Minibinder substitutions against a death-on-curing family toxin

The target was a death-on-curing family toxin from a type II toxin-antitoxin system of Thermoleophilia, possibly one domain of the full protein. Its site combined hydrophobic helical surface, charged side chains and adjoining loops.

Target sequence: MIPRWRPTVEDYLDLAAVVLDTEHGTLARLPRAALAESAVEAPFASFGGQEAYPDLVEQAAVLVEHLVQNHPLPDGNKRAGFLMAARFLEANGRPWGPQDVERDAGLIEELAAGRVSRAAVTAWITERSG

Starting binder, 80 residues: MSKKEEYLRLFRRIAKRYPGEKVERLIEKFENEDEEVLEEYYEAFKKAKTPVEIAFLLIVLLTKYGLDPFGDTNEEEENQ

Folding the sequences together gives this model.
Amino acid sequence: MIPRWRPTVEDYLDLAAVVLDTEHGTLARLPRAALAESAVEAPFASFGGQEAYPDLVEQAAVLVEHLVQNHPLPDGNKRAGFLMAARFLEANGRPWGPQDVERDAGLIEELAAGRVSRAAVTAWITERSG
Amino acid sequence: MSKKEEYLRLFRRIAKRYPGEKVERLIEKFENEDEEVLEEYYEAFKKAKTPVEIAFLLIVLLTKYGLDPFGDTNEEEENQ
């Protein structure tokens, strides 16, 4: 059994640095960088040894929701959040479909605005991946 | 056939698999871009092995050319 790969805040900031055309260290020093750590860790929360979100797709939804809505970056939160969740899914054997970045972006815009629920995000990930 | 034409052919194949209005605008921007710059993009796409890696490159390039489909700049204005 292959262990589930979990992104670190370092993985996220490396990805975000490329998206923003800047350096990892620059992002890590911003006051909001702690929000990225919280967002990356949220999918893997456990209480008394029991995972709050045992399902991979739900973990990805929690991940993208927190990264997009917590605004850990000065810019690029939607792009970086989407890409981090997609990379997380692929690394764990659930490849993202290749065909419609603009439709994906539209859903992420709605998530950022608070107009879609986590359940809607989970359903969308189920449709777009696998 | 020029090297630039070869590069543009690859980009158009990618645009077919990742369709969108902004991706089409990106290809139009590439038609006016320097061959040396396009060679760098071409080599990056050739090394990409997964759909997410291709999407990542597209999003980065769309951003560089002012075509960000996620509207991150607008998101920040809306939140103010």

Initially, binder Val52, Phe56 and Ile59, all on helix 4, lay against a target surface that included Val18, Phe82, Leu83 and Ala86. Binder Asp68, Phe70 and Asp72 gathered around target Arg79, while binder Glu21 and Lys22 met target Glu102.

All structures and binding changes here were computed, and none was measured. Each mutant was made from, and compared with, the best design so far.

Mutant 1. I59Y was predicted to weaken binding greatly. Binder Ile59 had nestled against target Arg79, Phe82, Leu83 and Val101, whereas the mutant could not be placed reliably. Tyrosine's larger ring and polar hydroxyl probably fitted this mostly hydrophobic spot poorly.

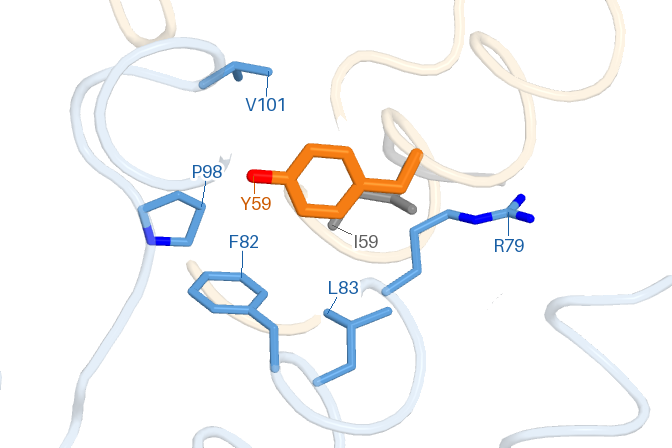
I59Y near target Arg79, Phe82, Leu83 and Val101, with the old side chain gray, the new one orange and target residues blue. Here and below, any dashes link polar atoms that lie close in one sampled model; the text follows the consensus of the predictions, so the two can differ.

Mutant 2. With V52F, predicted binding was improved, and the substitution was kept. Binder Val52 had touched target Ala86, Arg87 and Glu90, with a backbone hydrogen bond to the last. Phenylalanine retained these and also reached target Leu15 and Leu83, probably burying hydrophobic surface that valine was too short to cover.

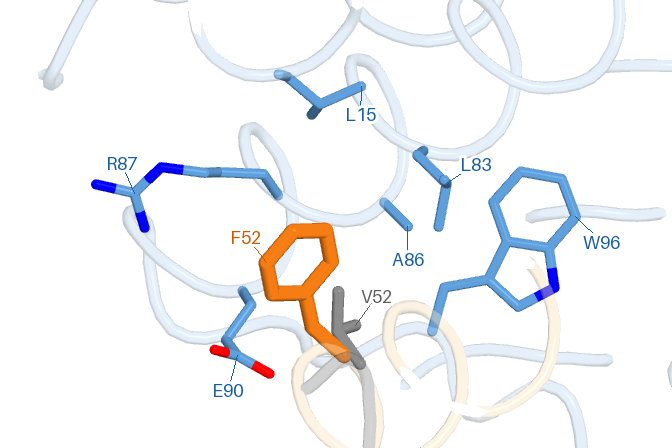
V52F among target Leu15, Leu83, Ala86, Arg87 and Glu90.

Mutant 3. F56M left predicted binding essentially unchanged and was not kept. Methionine lay against target Val18 and Leu83 as binder Phe56 had, suggesting that an aromatic ring was dispensable here. Elsewhere, binder Asp72 lost its hydrogen bond to the backbone of target Asn77.

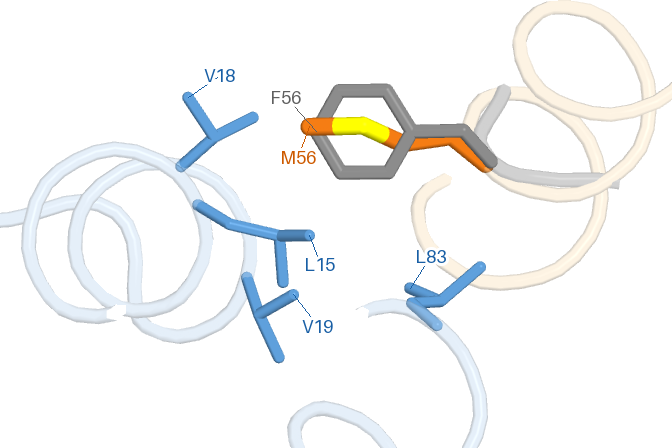
F56M beside target Val18 and Leu83.

Mutant 4. Together, I59A and E75D were predicted to destabilize the complex severely. Binder Ile59 had rested on target Arg79, Phe82 and Leu83, and binder Glu75 on target His71, near the like charge of target Asp75. The mutant's placement was uncertain. Alanine may have left a hydrophobic gap, but neither substitution was tested alone.

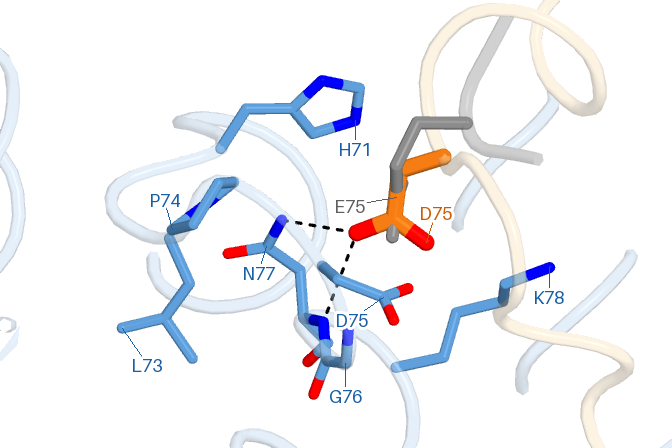
E75D near target His71, Asp75 and Lys78.

Mutant 5. R17K with F70I sharply reduced predicted binding, leaving no dependable model of the complex. Binder Arg17 had only grazed target Gln99, while binder Phe70 had fitted among target Lys78, Arg79, Phe82, Ala105 and Ile108. Losing that broad ring seemed the likelier cause, though the pairing left this unproven.

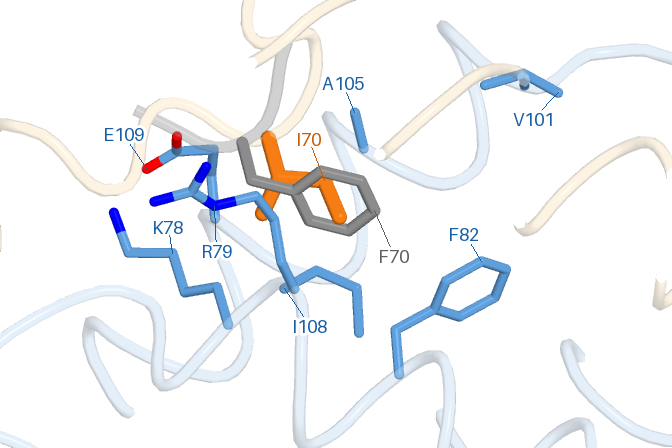
F70I among target Lys78, Arg79, Phe82, Ala105 and Ile108.

Mutant 6. T63G plus D72N was predicted to weaken binding markedly. Glycine lost the hydrogen bond from binder Thr63 to target Arg79. Binder Asp72 had formed a salt bridge with that arginine and hydrogen bonds to the backbone of target Asn77, Lys78 and Arg79, but asparagine held no lasting contact. A negative charge probably suited this cluster of backbone amides, although either substitution could have contributed.

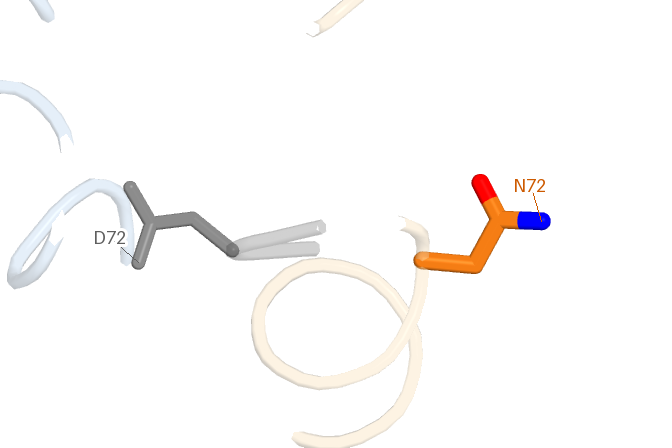
D72N, with the old binder laid onto the new pose and no target residue close enough to draw.

Mutant 7. For E21M with D68M, predicted binding was much reduced. Binder Met21 moved onto target Pro98, Gln99 and Val101, and the backbone hydrogen bonds from binder positions 21 and 22 to target Glu102 disappeared. Binder Met68 still touched target Arg79 but could not form aspartate's salt bridge. The new hydrophobic contacts apparently did not repay the lost polar ones.

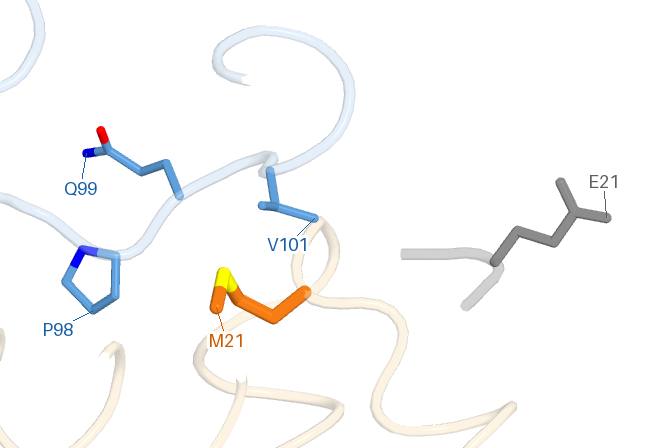
E21M near target Pro98, Gln99 and Val101, with the old binder laid onto the new pose.

Mutant 8. F52I was predicted to destabilize the complex. Isoleucine still touched target Ala86 and Glu90, but lost binder Phe52's contacts with target Leu15, Leu83 and Arg87 and its backbone hydrogen bond. As with valine, a shorter, branched side chain seemed unable to span the patch.

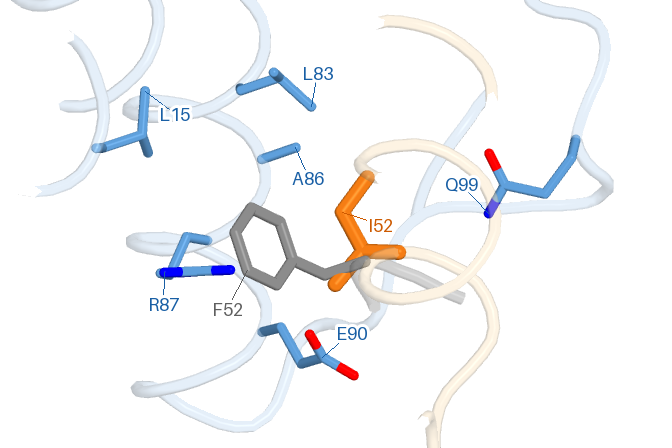
F52I among target Leu15, Leu83, Ala86, Arg87 and Glu90.

Mutant 9. Combining P51S, P69D and F70M caused a large drop in predicted binding, and no clear binding arrangement emerged. Binder Pro51 had been peripheral, but binder Pro69 had lain against target Glu102 and Ala105. Aspartate there may have been repelled by the glutamate, and methionine may have filled binder Phe70's pocket poorly.

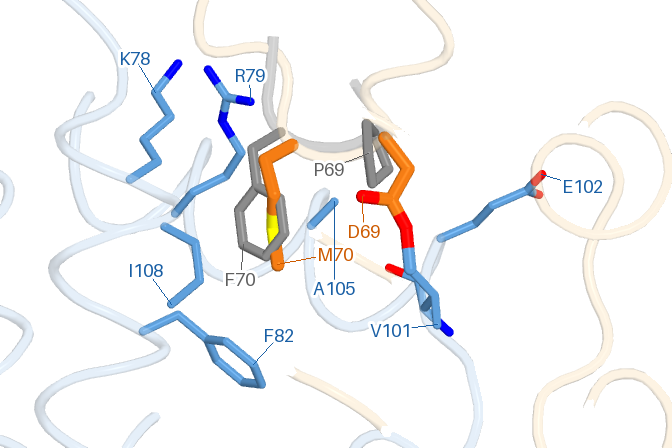
F70M and P69D near target Lys78, Phe82, Glu102, Ala105 and Ile108.

Mutant 10. I59G, P69R and E75K were jointly predicted to weaken binding greatly. The mutant could not be positioned with confidence. Lysine might have complemented target Asp75, but glycine removed the side chain that had covered target Phe82 and Leu83, and arginine replaced a loop-stiffening proline. Their separate effects were unresolved.

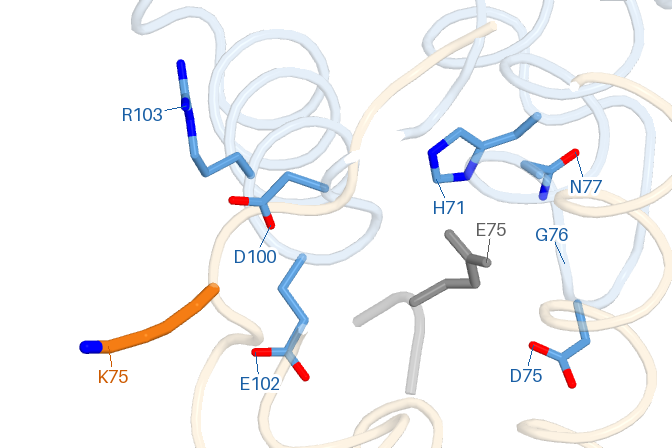
E75K near target His71 and Asp75, with the mutant laid onto the earlier design's pose.

Mutant 11. After K22R, P51E and A55R, predicted binding was about the same, and none was retained. Binder Arg22 preserved lysine's contacts with target Glu102, and binder Glu51 made a backbone hydrogen bond to target Glu90. Where alanine had hardly reached the target, binder Arg55 touched target Phe82, bonded to the backbone of Trp96 and Gly97, and formed a salt bridge with Asp104. Why these additions brought no gain was unclear.

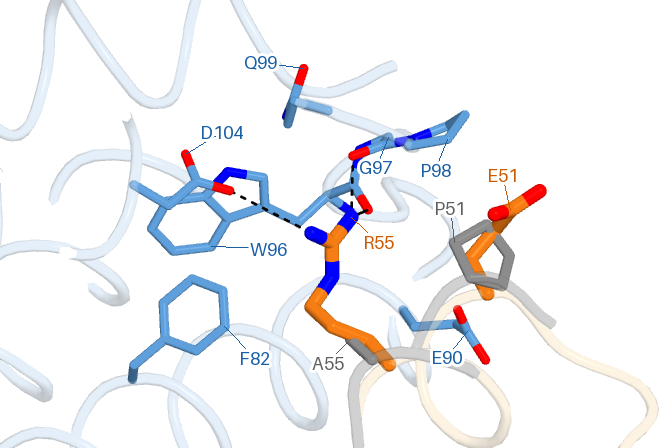
A55R and P51E near target Phe82, Glu90, Trp96, Gly97 and Asp104.

Mutant 12. Y18H, A55N and N74D were together predicted to strengthen binding, and all were carried forward. Binder His18 kept tyrosine's contact with target Gln99 but not Pro98. Binder Asn55 only skimmed the target, and binder position 74 stayed clear of it. Elsewhere, binder Phe70 gained target Val101, and binder Glu75 no longer sat close to target Asp75. These indirect shifts may have helped, but no single substitution could be credited.

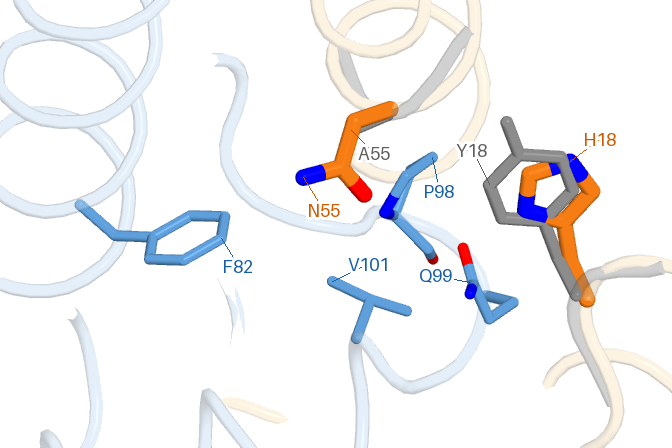
Y18H and A55N near target Pro98, Gln99 and Val101.

Mutant 13. H18Y with G71D reduced predicted binding. The restored tyrosine touched target Pro98 instead of Gln99, and aspartate lost the backbone hydrogen bond from binder Gly71 to target Lys78. Glycine may have allowed a loop shape that aspartate resisted, though the change at position 18 could also have mattered.

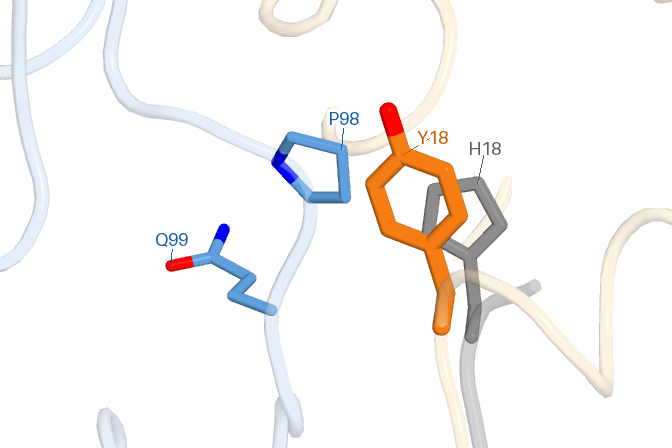
H18Y beside target Pro98 and Gln99.

Mutant 14. F56L and T63S were predicted to stabilize the complex, and this mutant became the best design so far. Binder Leu56 touched target Val18 and Leu83 as phenylalanine had, and binder Ser63 kept threonine's hydrogen bond to target Arg79. Binder Phe52 stopped packing against target Glu90. The contacts did not explain the gain.

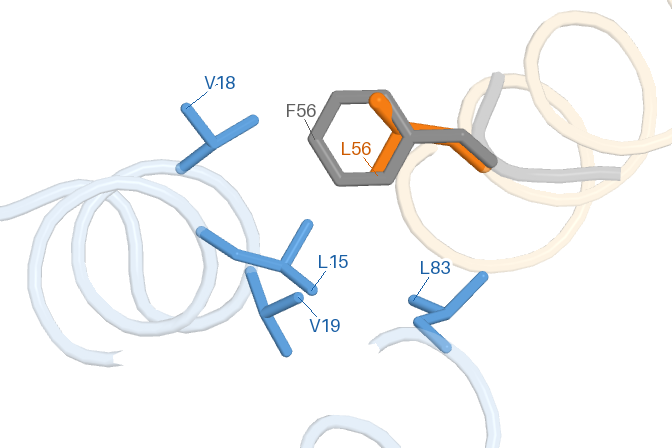
F56L beside target Val18 and Leu83.

Mutant 15. With V23S and E76D, predicted binding was reduced. Binder Ser23 kept valine's backbone hydrogen bond to target Glu102. Binder Glu76 had lain against target Asp75 despite their like charges, whereas the shorter aspartate merely brushed target Pro74. Lost packing may have outweighed any relief from repulsion, or serine may have supported the binder's helix less well.

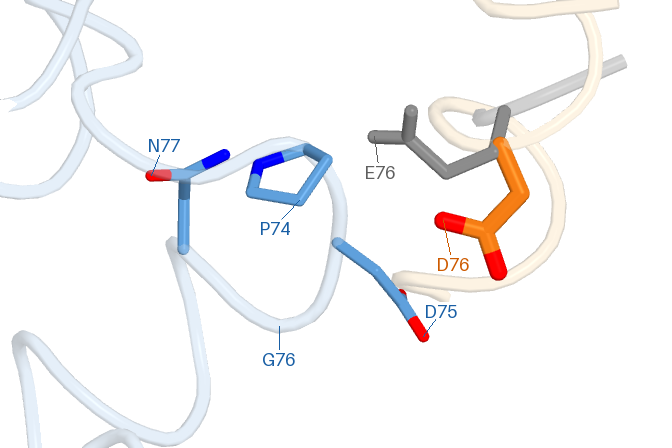
E76D near target Pro74 and Asp75.

Mutant 16. F70W was predicted to weaken binding substantially. Tryptophan kept most of binder Phe70's contacts but exchanged target Val101 for Asp104, and binder Val23 lost its backbone hydrogen bond to target Glu102. The larger ring probably overfilled the pocket and displaced nearby parts of the binder.

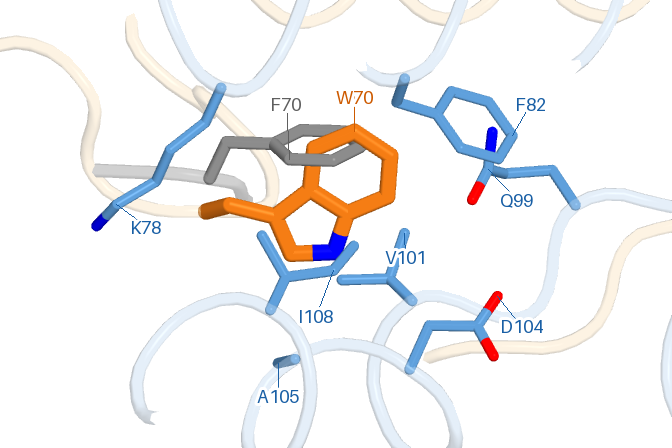
F70W among target Lys78, Phe82, Val101, Asp104 and Ile108.

Mutant 17. Predicted binding was reduced by L56F, even though phenylalanine added target Leu15 to the contacts with Val18 and Leu83. This single reversal suggested that leucine had contributed to the gain in mutant 14, perhaps through a better fit of shape.

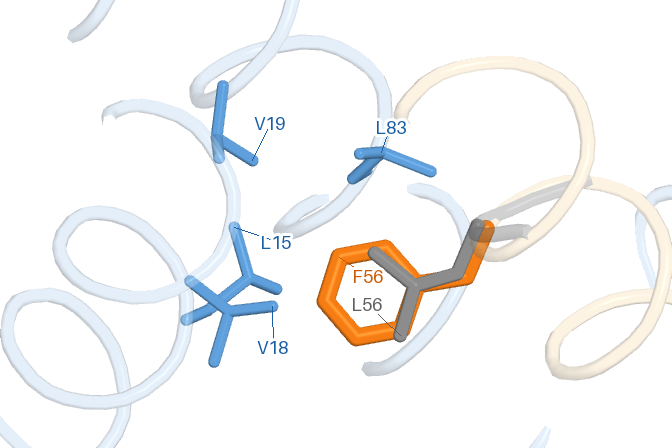
L56F beside target Leu15, Val18 and Leu83.

Mutant 18. E21R, K22G and L56I were predicted to destabilize the complex strongly. Binder Arg21 gained a salt bridge with target Glu102, but binder Gly22 lost lysine's packing there, and binder Ile56 traded target Val18 for Leu15. Backbone hydrogen bonds from binder Val23 and Phe52 vanished, as did the salt bridge between binder Glu75 and target Lys78. These scattered losses suggested a shifted interface, with no single cause identified.

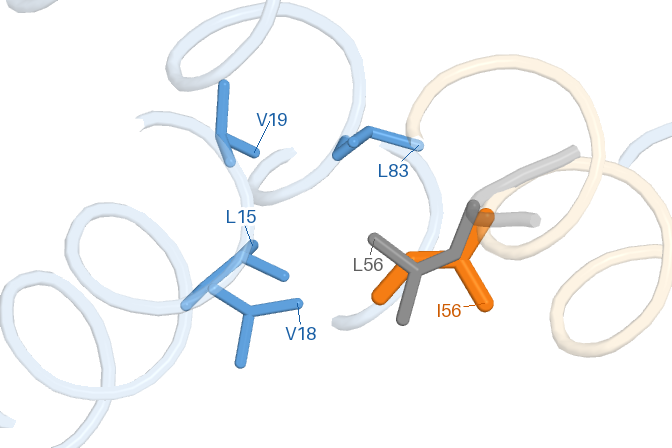
L56I beside target Leu15, Val18 and Leu83.

The best design overall was mutant 14, carrying Y18H, V52F, A55N, F56L, T63S and N74D. Its predicted binding was far better than the starting binder's, and its interface was modelled with confidence.

Final binder: MSKKEEYLRLFRRIAKRHPGEKVERLIEKFENEDEEVLEEYYEAFKKAKTPFEINLLLIVLLSKYGLDPFGDTDEEEENQ

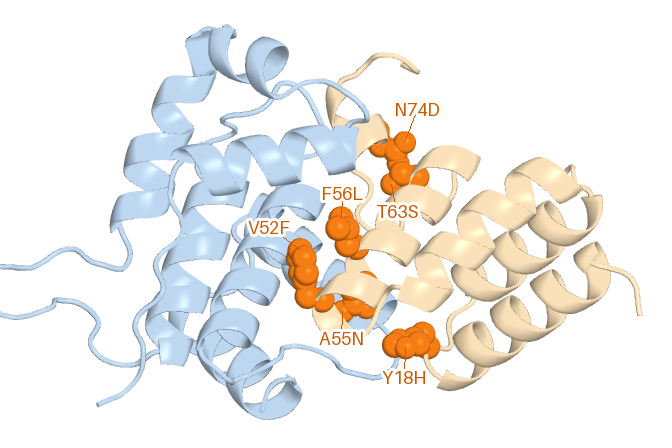
The final complex, with the target pale blue, the binder pale orange and side chains that differ from the start as orange spheres.

The predictions favored closely fitted hydrophobic side chains on the binder: phenylalanine at 52 to reach target Leu15 and Leu83, leucine at 56 against target Val18, isoleucine at 59 over target Phe82, and phenylalanine at 70 beside target Ala105 and Ile108. On evidence from combined substitutions only, they also favored binder Asp68, Asp72 and a small hydroxyl side chain at 63 around target Arg79, along with binder Pro69, Gly71 and backbone hydrogen bonds from binder positions 21 to 23 to target Glu102. They argued against larger rings at binder positions 59 and 70, short branched side chains at 52, and removing the charges facing target Arg79. Extra contacts or salt bridges were no guarantee of better predicted binding.